Scientist: What is the target, and which part of it does the binder face?

Colleague: It's a copper ion binding protein from Streptomyces, and the sequence we have may be only one domain of it.

Target: MSTQTITTYAVSGMSCGHCKATLTKVIGELDGVTGVEVDLRAGQVSVSSSTEPDDALIAEVVDEAGYEVTGRA

The site is mostly helical, with nearby loops. Greasy residues such as Val26, Leu57 and Val61 sit among many acidic ones, including Glu29, Asp31, Asp54, Glu60, Asp63 and Glu64. Lys25 is a lone positive charge near one edge.

Scientist: The binder is an antibody Fv, numbered straight along each chain.

Starting design: VH: QVQLVQSGAEVKKPGESLKISCKGSGYTFTDYWIGWVRQKPGKGLEWVGIIDPEDSDTRYSPSFQGLVTFSADKSSSTAYLQWSSLQASDTAIYYCARGLSRRGHYALAVWGQGTTVTVSS VL: QSVLTQPPSASGTPGQRVTISCSGGSSNPRLLLVNWYQQLPATAPKLLIYNDDERPSGVSDRFSGSKSGTSASLAISGLQSVDEADYFCAALDPRLRGKLFGGGTKLTVL

Folding the sequences together gives this model.
């Protein structure tokens, strides 16, 4: 049985529902990711995963989309 | 009118240096990354890299690391691509392009007309 | 150099629907942030599709993008002679940790 972990990232530049949809889709496609929750008010993205998340890949994908991971929350 | 205008065609010999330009107009230049894309004669598109004109953050494709240098001049709204020593294999059209959205750089929505660089002995 | 895999050519007759595929490297990973470009002869590329399936304003709804499994697709419906061009996909390949273009597909309208 795999153990699910939740990792929360602080993400700047998110201001609308489109950013929520874009980030949810692209992060959800990463290997090991089982869920994505975007909190626009808090500027946070929570990633549920079956393996340790790849912080560098998540940061790269977020950056390519035009936002910035500023750390883990 | 958002546009990118590139400098004119260049004919060079191996070993010569070159700096080509890409001038942005009709938008706030420092709000968008500038990407560089190479296309060799009869071939496809190759990613060269990107520069953020706001702080000169540069990221090169691994194939071009150490072979080219990007720079940007905020006051003239111009990005530059340069070589210290051209080779015949650098013969290509070089495009600059701006991202679709502020800060996003995976989709290139505004393209310059291209600068043809010919390197032959 | 690594490139995304596209068929080198495609063809159709006016009014038909054609599709052009795009896939990743040797293990065919799921590609991220897929976009598509049209390059008419002797011109700069033009963005047709971004974020897998979204169209920028000014692009005809005859162009559509999709992604399924490890493959991305550009579809052109109601094919017209002006669609004769080279078509390139681009994406982030998470296995190679890099942005890549496809090798291009030359579309001929018969």
């Amino acid at each position: 049985m795999s153990t699910q972990t939740i990792t929360t990232y602080a993400v700047s530049g998110m201001s609308c529902g489109h950013c929520k949809a874009t980030l949810t889709k692209v992060i959800g496609e990463l290997d090991g990711v089982t869920g994505v929750e975007v909190d626009l008010r808090a500027g946070q993205v929570s990633v549920s995963s079956s393996t340790e998340p790849d912080d560098a890949l998540i940061a790269e994908v977020v950056d390519e989309a035009g936002y910035e991971v500023t750390g883990r929350a | 009118q958002v546009q990118l205008v590139q400098s004119g065609a260049e004919v060079k010999k191996p070993g010569e240096s070159l700096k080509i330009s890409c001038k942005g107009s009709g938008y706030t230049f420092t709000d968008y990354w500038i990407g560089w894309v190479r296309q060799k004669p009869g071939k496809g598109l190759e990613w060269v890299g990107i520069i953020d004109p706001e702080d000169s953050d540069t990221r090169y494709s691994p194939s071009f690391q150490g072979l080219v240098t990007f720079s940007a001049d905020k006051s003239s709204s111009t990005a530059y691509l340069q070589w210290s020593s051209l080779q015949a294999s650098d013969t290509a059209i070089y495009y600059c392009a701006r991202g679709l959205s502020r800060r996003g750089h995976y989709a290139l929505a505004v393209w310059g007309q291209g600068t043809t660089v010919t390197v032959s002995s | 150099q690594s490139v995304l895999t596209q068929p080198p050519s495609a063809s159709g007759t006016p009014g038909q629907r054609v599709t052009i595929s795009c896939s990743g490297g040797s293990s065919n990973p799921r590609l991220l942030l897929v976009n598509w470009y049209q390059q008419l002869p002797a011109t700069a590329p033009k963005l047709l599709i971004y974020n897998d399936d979204e169209r920028p304003s000014g692009v005809s709804d005859r162009f559509s993008g999709s992604k399924s499994g490890t493959s991305a697709s550009l579809a052109i419906s109601g094919l017209q002679s002006v669609d004769e061009a080279d078509y390139f996909c681009a994406a982030l390949d998470p296995r190679l940790r890099g942005k890549l273009f496809g090798g291009g597909t030359k579309l001929t309208v018969l």

How are the replacements judged?

Colleague: By computation only: the complexes are modelled, and each verdict comes from how the modelled interface scores, not from a measurement. Each step is compared with the incumbent, the best design so far.

Scientist: First, L32N/L92A in the light chain, in CDR-L1 and CDR-L3. Are they harmful or helpful to the complex?

Colleague: Harmful, by a large predicted margin, so the starting design remains the incumbent. There, light-chain Leu32 packs against the target's Val26, Glu29 and Leu30, and Leu92 against Val61. With both replaced, the model finds no placement it trusts. Losing greasy surface at both positions is a likely reason, but the pair can't be separated.

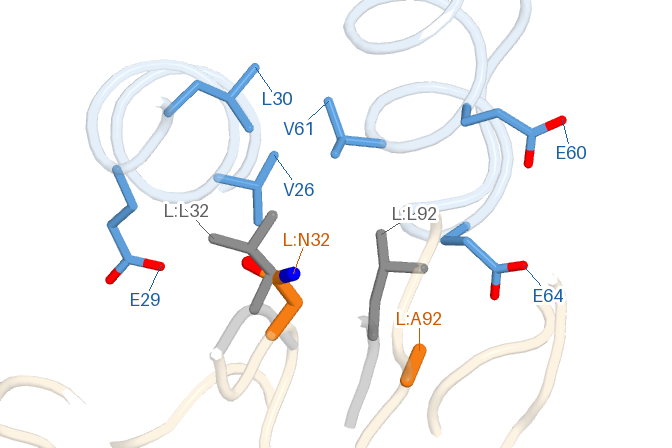
Light-chain L32N and L92A near target Val26, Glu29, Leu30, Glu60, Val61 and Glu64; old side chains are gray, new ones orange and target residues blue. Each close-up shows one of several predicted models, with close polar atoms joined by dashes; the text goes by what most predictions agree on, which may be fewer bonds.

Scientist: Next is heavy-chain Y106R, in CDR-H3. What's its effect on binding?

Colleague: Negative, as predicted; the incumbent stays. Tyr106 lies against the target's Glu64 and Ala65. Arg106 keeps to Glu64 and adds a salt bridge, yet the whole pose shifts. Heavy-chain Arg103 leaves Gly66, and His105 loses its contacts with Asp63. Perhaps a long, charged side chain fits poorly here, even beside an acid.

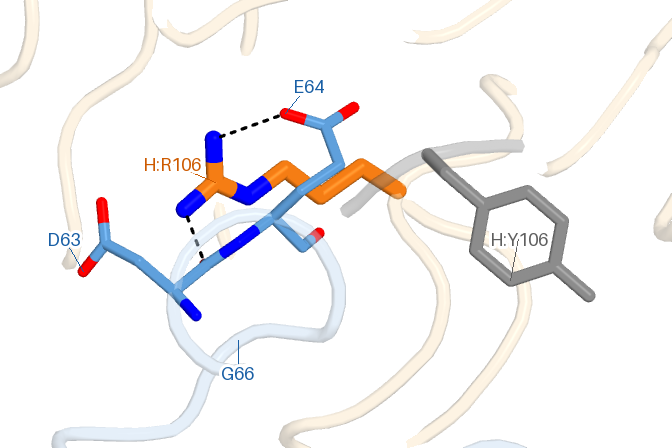
Heavy-chain Y106R, with the old binder laid onto the new pose, near target Asp63, Glu64 and Gly66.

Scientist: Should I prioritize light-chain E54K, in CDR-L2, when choosing which binders to make?

Colleague: No, deprioritize it; predicted binding falls, and the incumbent holds. Glu54 only grazes the target's His18, and Lys54 has no lasting contact. The visible losses are elsewhere: light-chain Asn51 gives up its backbone hydrogen bond to Lys25, and heavy-chain His105 and Tyr106 each lose a contact. A new positive charge in the loop that holds Lys25 may be unwelcome.

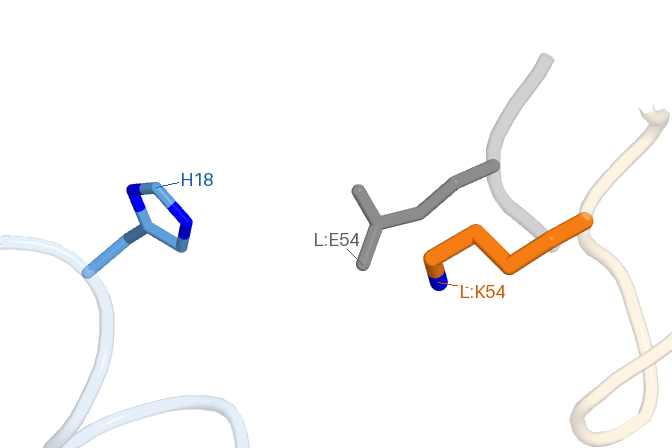
Light-chain E54K near target His18.

Scientist: What happens to binding if we go with L32V/R97H, in light-chain CDR-L1 and CDR-L3?

Colleague: It gets much weaker, by prediction, so nothing is carried forward. Leu32 has the packing I described, while Arg97 forms a salt bridge with the target's Asp54 and lies on Leu57. The variant has no dependable modelled pose. Valine is smaller than leucine and histidine is less reliably charged than arginine, but the step doesn't say which matters more.

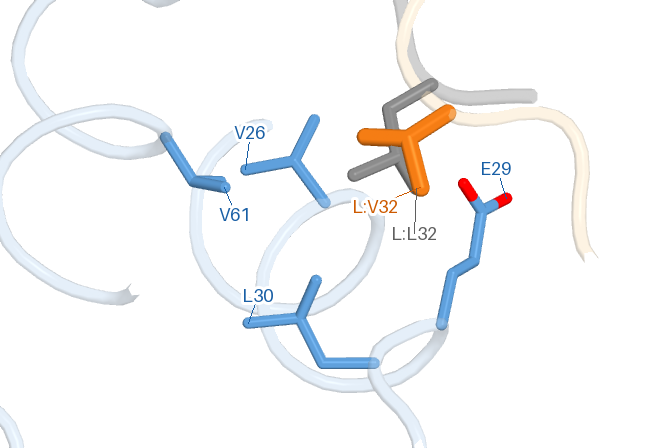
Light-chain L32V near target Val26, Glu29, Leu30 and Val61.

Scientist: Imagine a version that differs from the incumbent only by light-chain R97S. How would its affinity compare?

Colleague: Lower than the reference, the model predicts, and the incumbent stays. This replacement is alone, so the result belongs to position 97. Ser97 merely brushes Glu60, and the Asp54 salt bridge and Leu57 packing are gone. Light-chain Arg30 picks up a salt bridge with Asp31, but that doesn't rescue the design. Serine is probably too short and uncharged to do arginine's job.

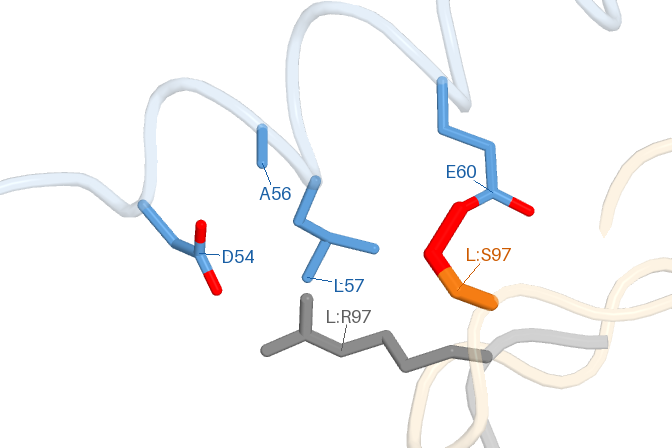
Light-chain R97S near target Asp54, Ala56, Leu57 and Glu60.

Scientist: Now heavy-chain R103K in CDR-H3 with light-chain L32A in CDR-L1. Harmful or helpful?

Colleague: Harmful, and the predicted drop is large; the incumbent is unchanged. Arg103 packs on the target's Gly66, and Leu32 covers Val26, Glu29 and Leu30. With Lys103 and Ala32 the modelled pose is unreliable. Alanine's small size could explain part of it, though the lysine may contribute too.

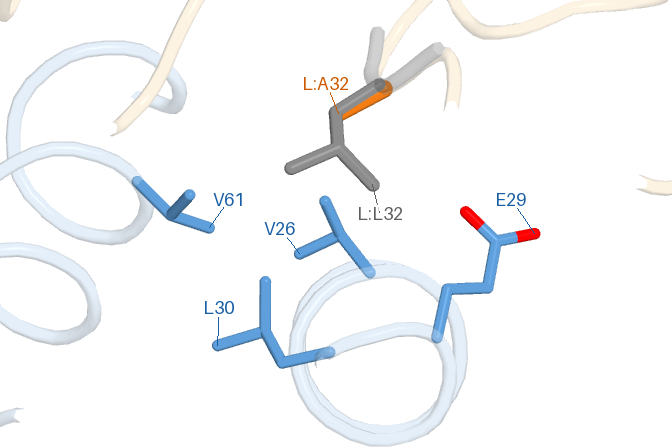
Light-chain L32A, with the variant laid onto the earlier design's pose, near target Val26, Glu29, Leu30 and Val61.

Scientist: What's the effect of light-chain L33Y, in CDR-L1?

Colleague: Positive, in the predictions, so L33Y joins the incumbent. Leu33 packs on the target's Val26 and Glu64. Tyr33 keeps both, adds Val61, and makes a side-chain hydrogen bond to Val61's backbone. There is a price: Leu32 loses Glu29, and Arg97 loses Asp54 and Leu57. Tyrosine's larger ring and polar hydroxyl plausibly outweigh that.

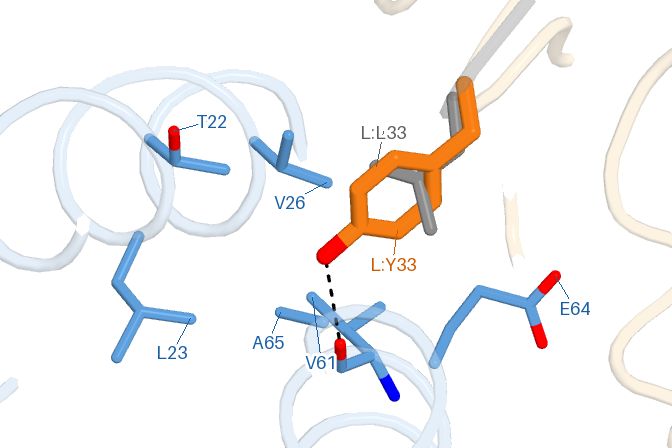
Light-chain L33Y near target Thr22, Leu23, Val26, Val61, Glu64 and Ala65.

Scientist: Should I prioritize heavy-chain Y106A, in CDR-H3, together with light-chain P29K, in CDR-L1?

Colleague: Yes, prioritize the pair; predicted binding rises, and both are carried forward. Tyr106 packs on the target's Glu64 and Ala65. Ala106 still touches Glu64 and now shares a backbone-to-backbone hydrogen bond with it. Neither Pro29 nor Lys29 has a steady contact. Light-chain Arg97 also trades a salt bridge with Glu60 for one with Asp54. A small residue at 106 may let the backbone come close, but the pair shares the credit.

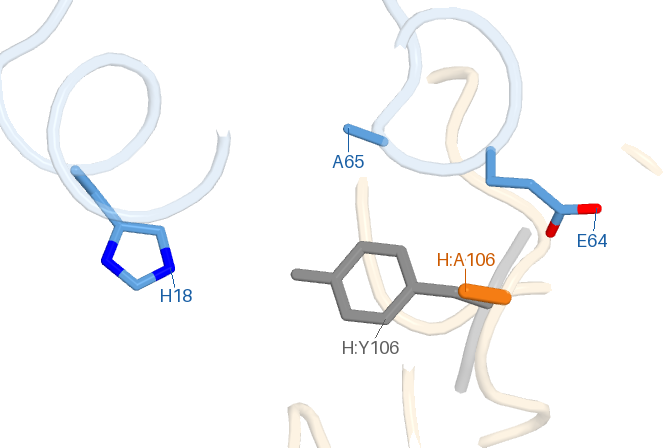
Heavy-chain Y106A near target His18, Glu64 and Ala65.

Scientist: What happens if we go with N28K/L32V, both in light-chain CDR-L1?

Colleague: Binding gets much weaker in the model, and the incumbent stays. Residue 28 has no steady contact before or after. Leu32 packs on the target's Val26 and Leu30, whereas Val32 touches Glu29 and Leu30 and misses Val26. Across the interface, heavy-chain His105 and Ala106 lose their backbone pairing with Glu64. The smaller side chain may cover the greasy patch less well, though N28K isn't ruled out.

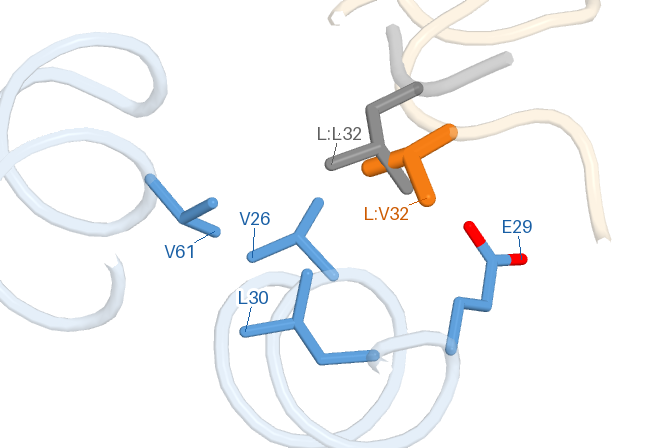
Light-chain L32V near target Val26, Glu29, Leu30 and Val61.

Scientist: Imagine a version that differs from the incumbent only by heavy-chain H105K, in CDR-H3, and light-chain L31H, in CDR-L1. How would its affinity compare?

Colleague: Far lower than the reference, as predicted; neither is kept. His105 is central, with packing and hydrogen bonds at the target's Asp63 and Glu64, while Leu31 only skims Glu29. The model can't place the variant with confidence, so the contacts don't explain the fall or divide the blame.

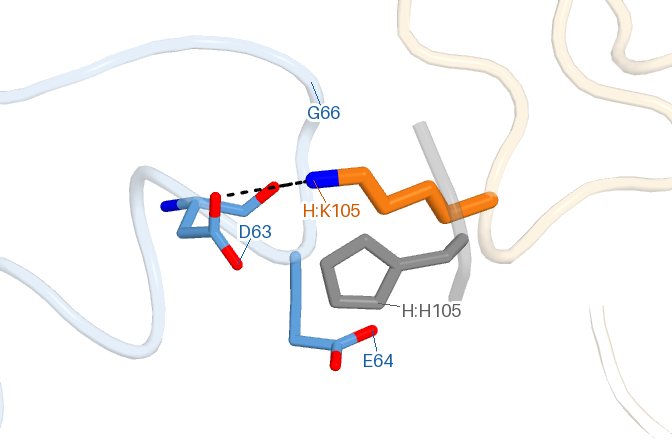
Heavy-chain H105K near target Asp63, Glu64 and Gly66.

Scientist: Light-chain Y33P/E54L, in CDR-L1 and CDR-L2: harmful or helpful?

Colleague: Harmful, with a large predicted loss, so the incumbent remains. Tyr33 packs on the target's Val26, Val61, Glu64 and Ala65 and hydrogen-bonds to Val61's backbone. Glu54 just grazes His18. No trustworthy pose emerges for the variant. Proline has neither the ring nor the hydroxyl, which probably hurts, but E54L is untested alone.

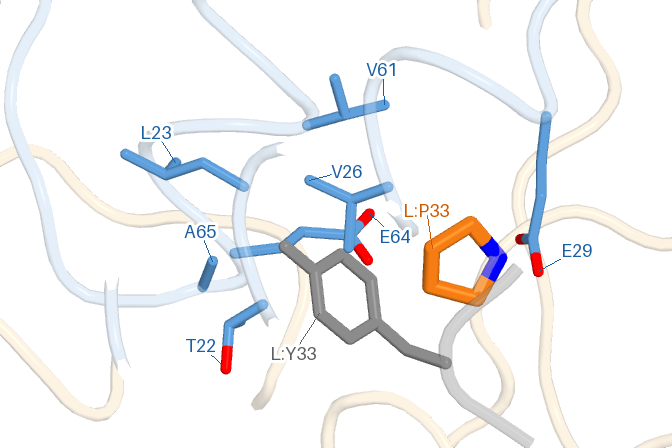
Light-chain Y33P near target Thr22, Leu23, Val26, Glu29, Val61, Glu64 and Ala65.

Scientist: What's the effect of heavy-chain S101R, in CDR-H3, with light-chain L32Y, in CDR-L1?

Colleague: Negative, and strongly so by prediction; the incumbent stands. Arg101 packs on the target's Ala65, which Ser101 only skims. Tyr32 touches Glu29 and Leu30 but, like Val32, misses Val26. Heavy-chain Arg59 loses its salt bridge with Asp63, and Arg103 leaves Gly66. Added bulk may disturb the fit, on either chain or both.

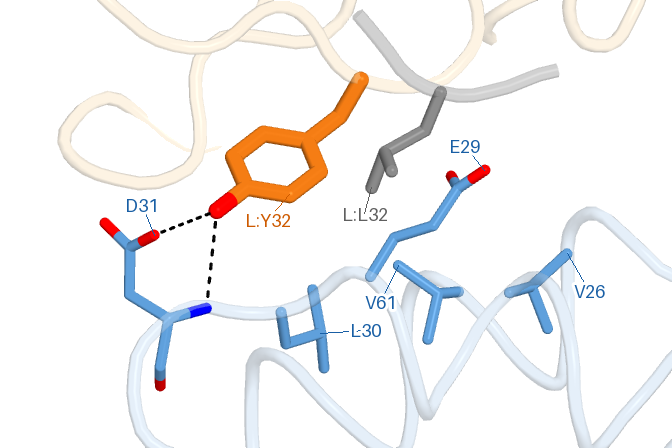
Light-chain L32Y near target Val26, Glu29, Leu30, Asp31 and Val61.

Scientist: Should I prioritize heavy-chain G104R, in CDR-H3, with light-chain Y33G, in CDR-L1?

Colleague: No, deprioritize it; predicted binding falls a long way, and the incumbent is kept. Gly33 retains only a faint touch on the target's Glu64 where Tyr33 has broad packing and a hydrogen bond. Arg104 does little more than brush Asp63 and Glu64. The pose moves, costing Arg59's salt bridge with Asp63. Losing the tyrosine side chain likely matters, but G104R could be what shifts the pose.

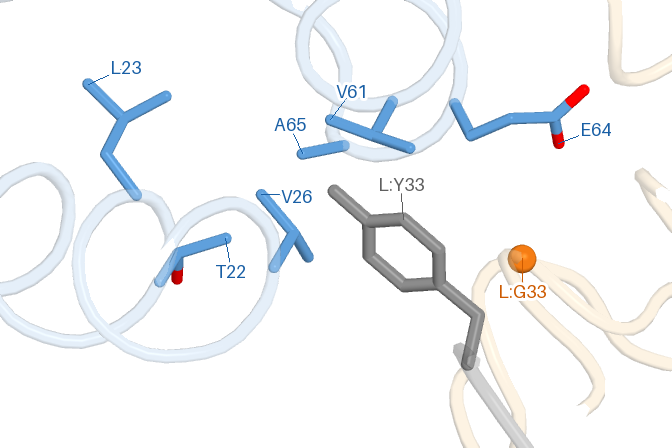
Light-chain Y33G near target Thr22, Leu23, Val26, Val61, Glu64 and Ala65.

Scientist: What happens to binding with light-chain E54P/L92Y, in CDR-L2 and CDR-L3?

Colleague: It improves, according to the model, and both replacements enter the incumbent. Leu92 now only skims the target's Glu60, Val61 and Glu64. Tyr92 packs on Leu57 and Glu64 and hydrogen-bonds to Glu60. Pro54 makes no steady contact. Light-chain Lys29 gains a salt bridge with Asp31, while His105 loses a hydrogen bond to Glu64. Tyrosine's mix of ring and hydroxyl suits this mixed surface, though E54P may share the credit.

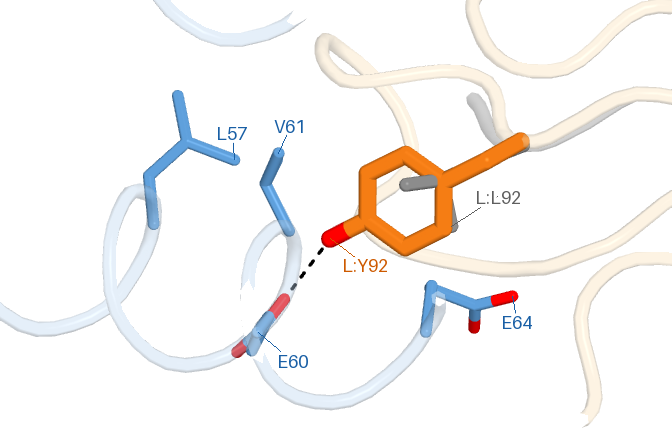
Light-chain L92Y near target Leu57, Glu60, Val61 and Glu64.

Scientist: Imagine a version that differs from the incumbent only by E54K/D55K, both in heavy-chain CDR-H2. How would its affinity compare?

Colleague: Comparable, roughly unchanged in the predictions, so the incumbent stays. Glu54 and Asp55 have no steady contact with the target. Lys54 doesn't either, but Lys55 forms a salt bridge with Glu68. One extra charge pair at the margin apparently adds little.

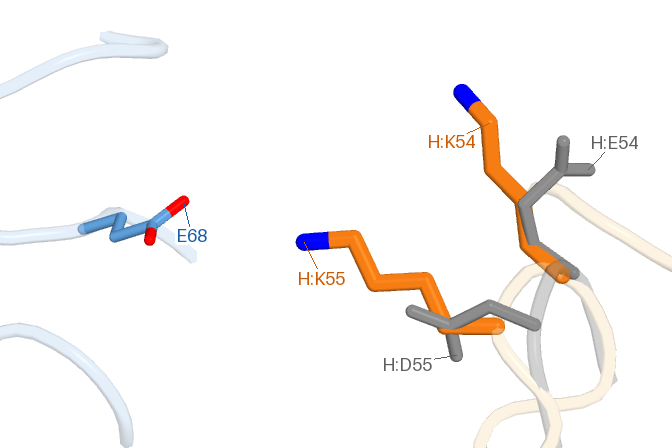
Heavy-chain E54K and D55K near target Glu68.

Scientist: Heavy-chain H105K in CDR-H3 with light-chain R97I in CDR-L3: harmful or helpful?

Colleague: Harmful, with a large predicted drop; the incumbent holds. Lys105 gains a salt bridge with the target's Asp63 and keeps its backbone pairing with Glu64, but no longer packs on Glu64. Ile97 packs on Glu60, without Arg97's salt bridges to Asp54 and Glu60 or its packing on Leu57. Putting an uncharged side chain among acids is a likely cost, though H105K may add to it.

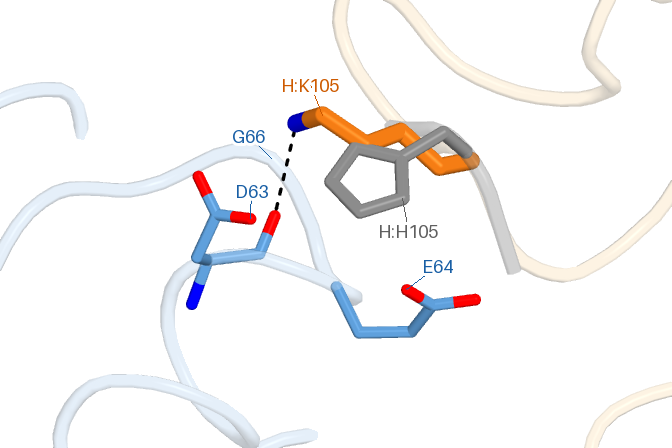
Heavy-chain H105K near target Asp63, Glu64 and Gly66.

Scientist: What's the effect of light-chain N28K/K99R, in CDR-L1 and CDR-L3?

Colleague: Negative, by prediction, and the incumbent stays. Residue 28 again has no steady contact. Lys99 both packs on the target's Glu64 and forms a salt bridge with it; Arg99 keeps only the salt bridge. The lost packing may matter, but N28K is a possible contributor.

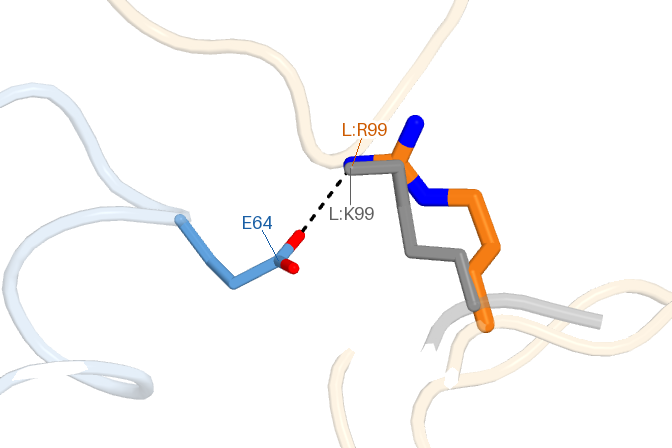
Light-chain K99R near target Glu64.

Scientist: And should I prioritize R95K/K99R, both in light-chain CDR-L3?

Colleague: No, deprioritize it; predicted binding falls, and the incumbent is unchanged. Position 95 has no steady contact with either residue. Arg99 again holds the salt bridge with the target's Glu64 without the packing, and Lys29 stops packing on Asp31. The same partial loss at 99 fits both steps, yet neither tests K99R alone.

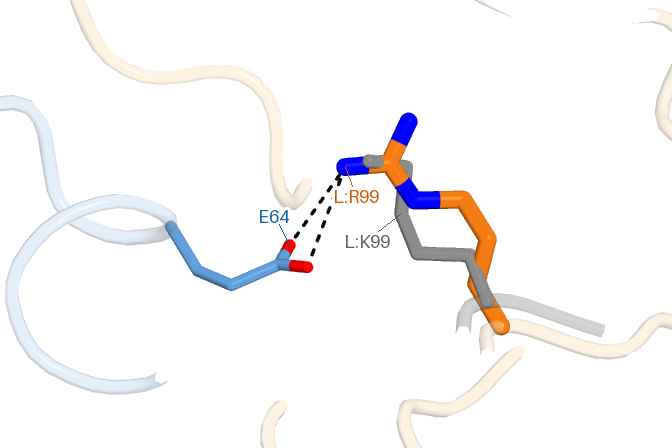
Light-chain K99R near target Glu64.

Scientist: Which design finishes as the best?

Colleague: The one carrying heavy-chain Y106A and light-chain P29K, L33Y, E54P and L92Y. It is predicted to be far better than the start, with a confidently modelled interface.

Final design: VH: QVQLVQSGAEVKKPGESLKISCKGSGYTFTDYWIGWVRQKPGKGLEWVGIIDPEDSDTRYSPSFQGLVTFSADKSSSTAYLQWSSLQASDTAIYYCARGLSRRGHAALAVWGQGTTVTVSS VL: QSVLTQPPSASGTPGQRVTISCSGGSSNKRLLYVNWYQQLPATAPKLLIYNDDPRPSGVSDRFSGSKSGTSASLAISGLQSVDEADYFCAAYDPRLRGKLFGGGTKLTVL

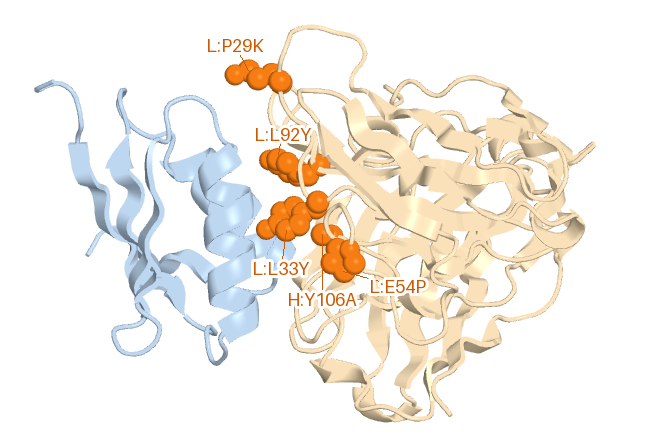
The whole final complex, with the target pale blue, the binder pale orange and the side chains that differ from the start shown as orange spheres.

Scientist: So what does this target want from a binder?

Colleague: The predictions favor greasy and aromatic light-chain residues over the target's Val26, Leu57 and Val61, ringed by charges that match their neighbors. Tyrosine at light-chain 33 has the clearest support, because L33Y is tested alone. Leucine at 32 looks worth keeping: asparagine, valine, alanine and tyrosine all come with large predicted losses, though always alongside another replacement. Tyrosine at 92 looks promising, with E54P sharing the credit.

For charge, keep arginine at light-chain 97 to face Asp54 and Glu60. Serine alone weakens predicted binding, and the pairs with histidine or isoleucine fare much worse. Lysine at 99 seems to suit Glu64 better than arginine, though that is never isolated. On the other side, light-chain Asp52 answers Lys25, so avoid a lysine at nearby position 54.

In the heavy chain, keep His105 against Asp63 and Glu64; both pairs containing H105K do badly. A small residue at 106 is favored over arginine, with P29K sharing alanine's credit. Arg59's salt bridge with Asp63 is also worth protecting, although position 59 is never varied.

The broader lesson is that a new salt bridge isn't enough. Y106R gains one and is still predicted to bind worse, so judge a replacement by what the rest of the interface keeps.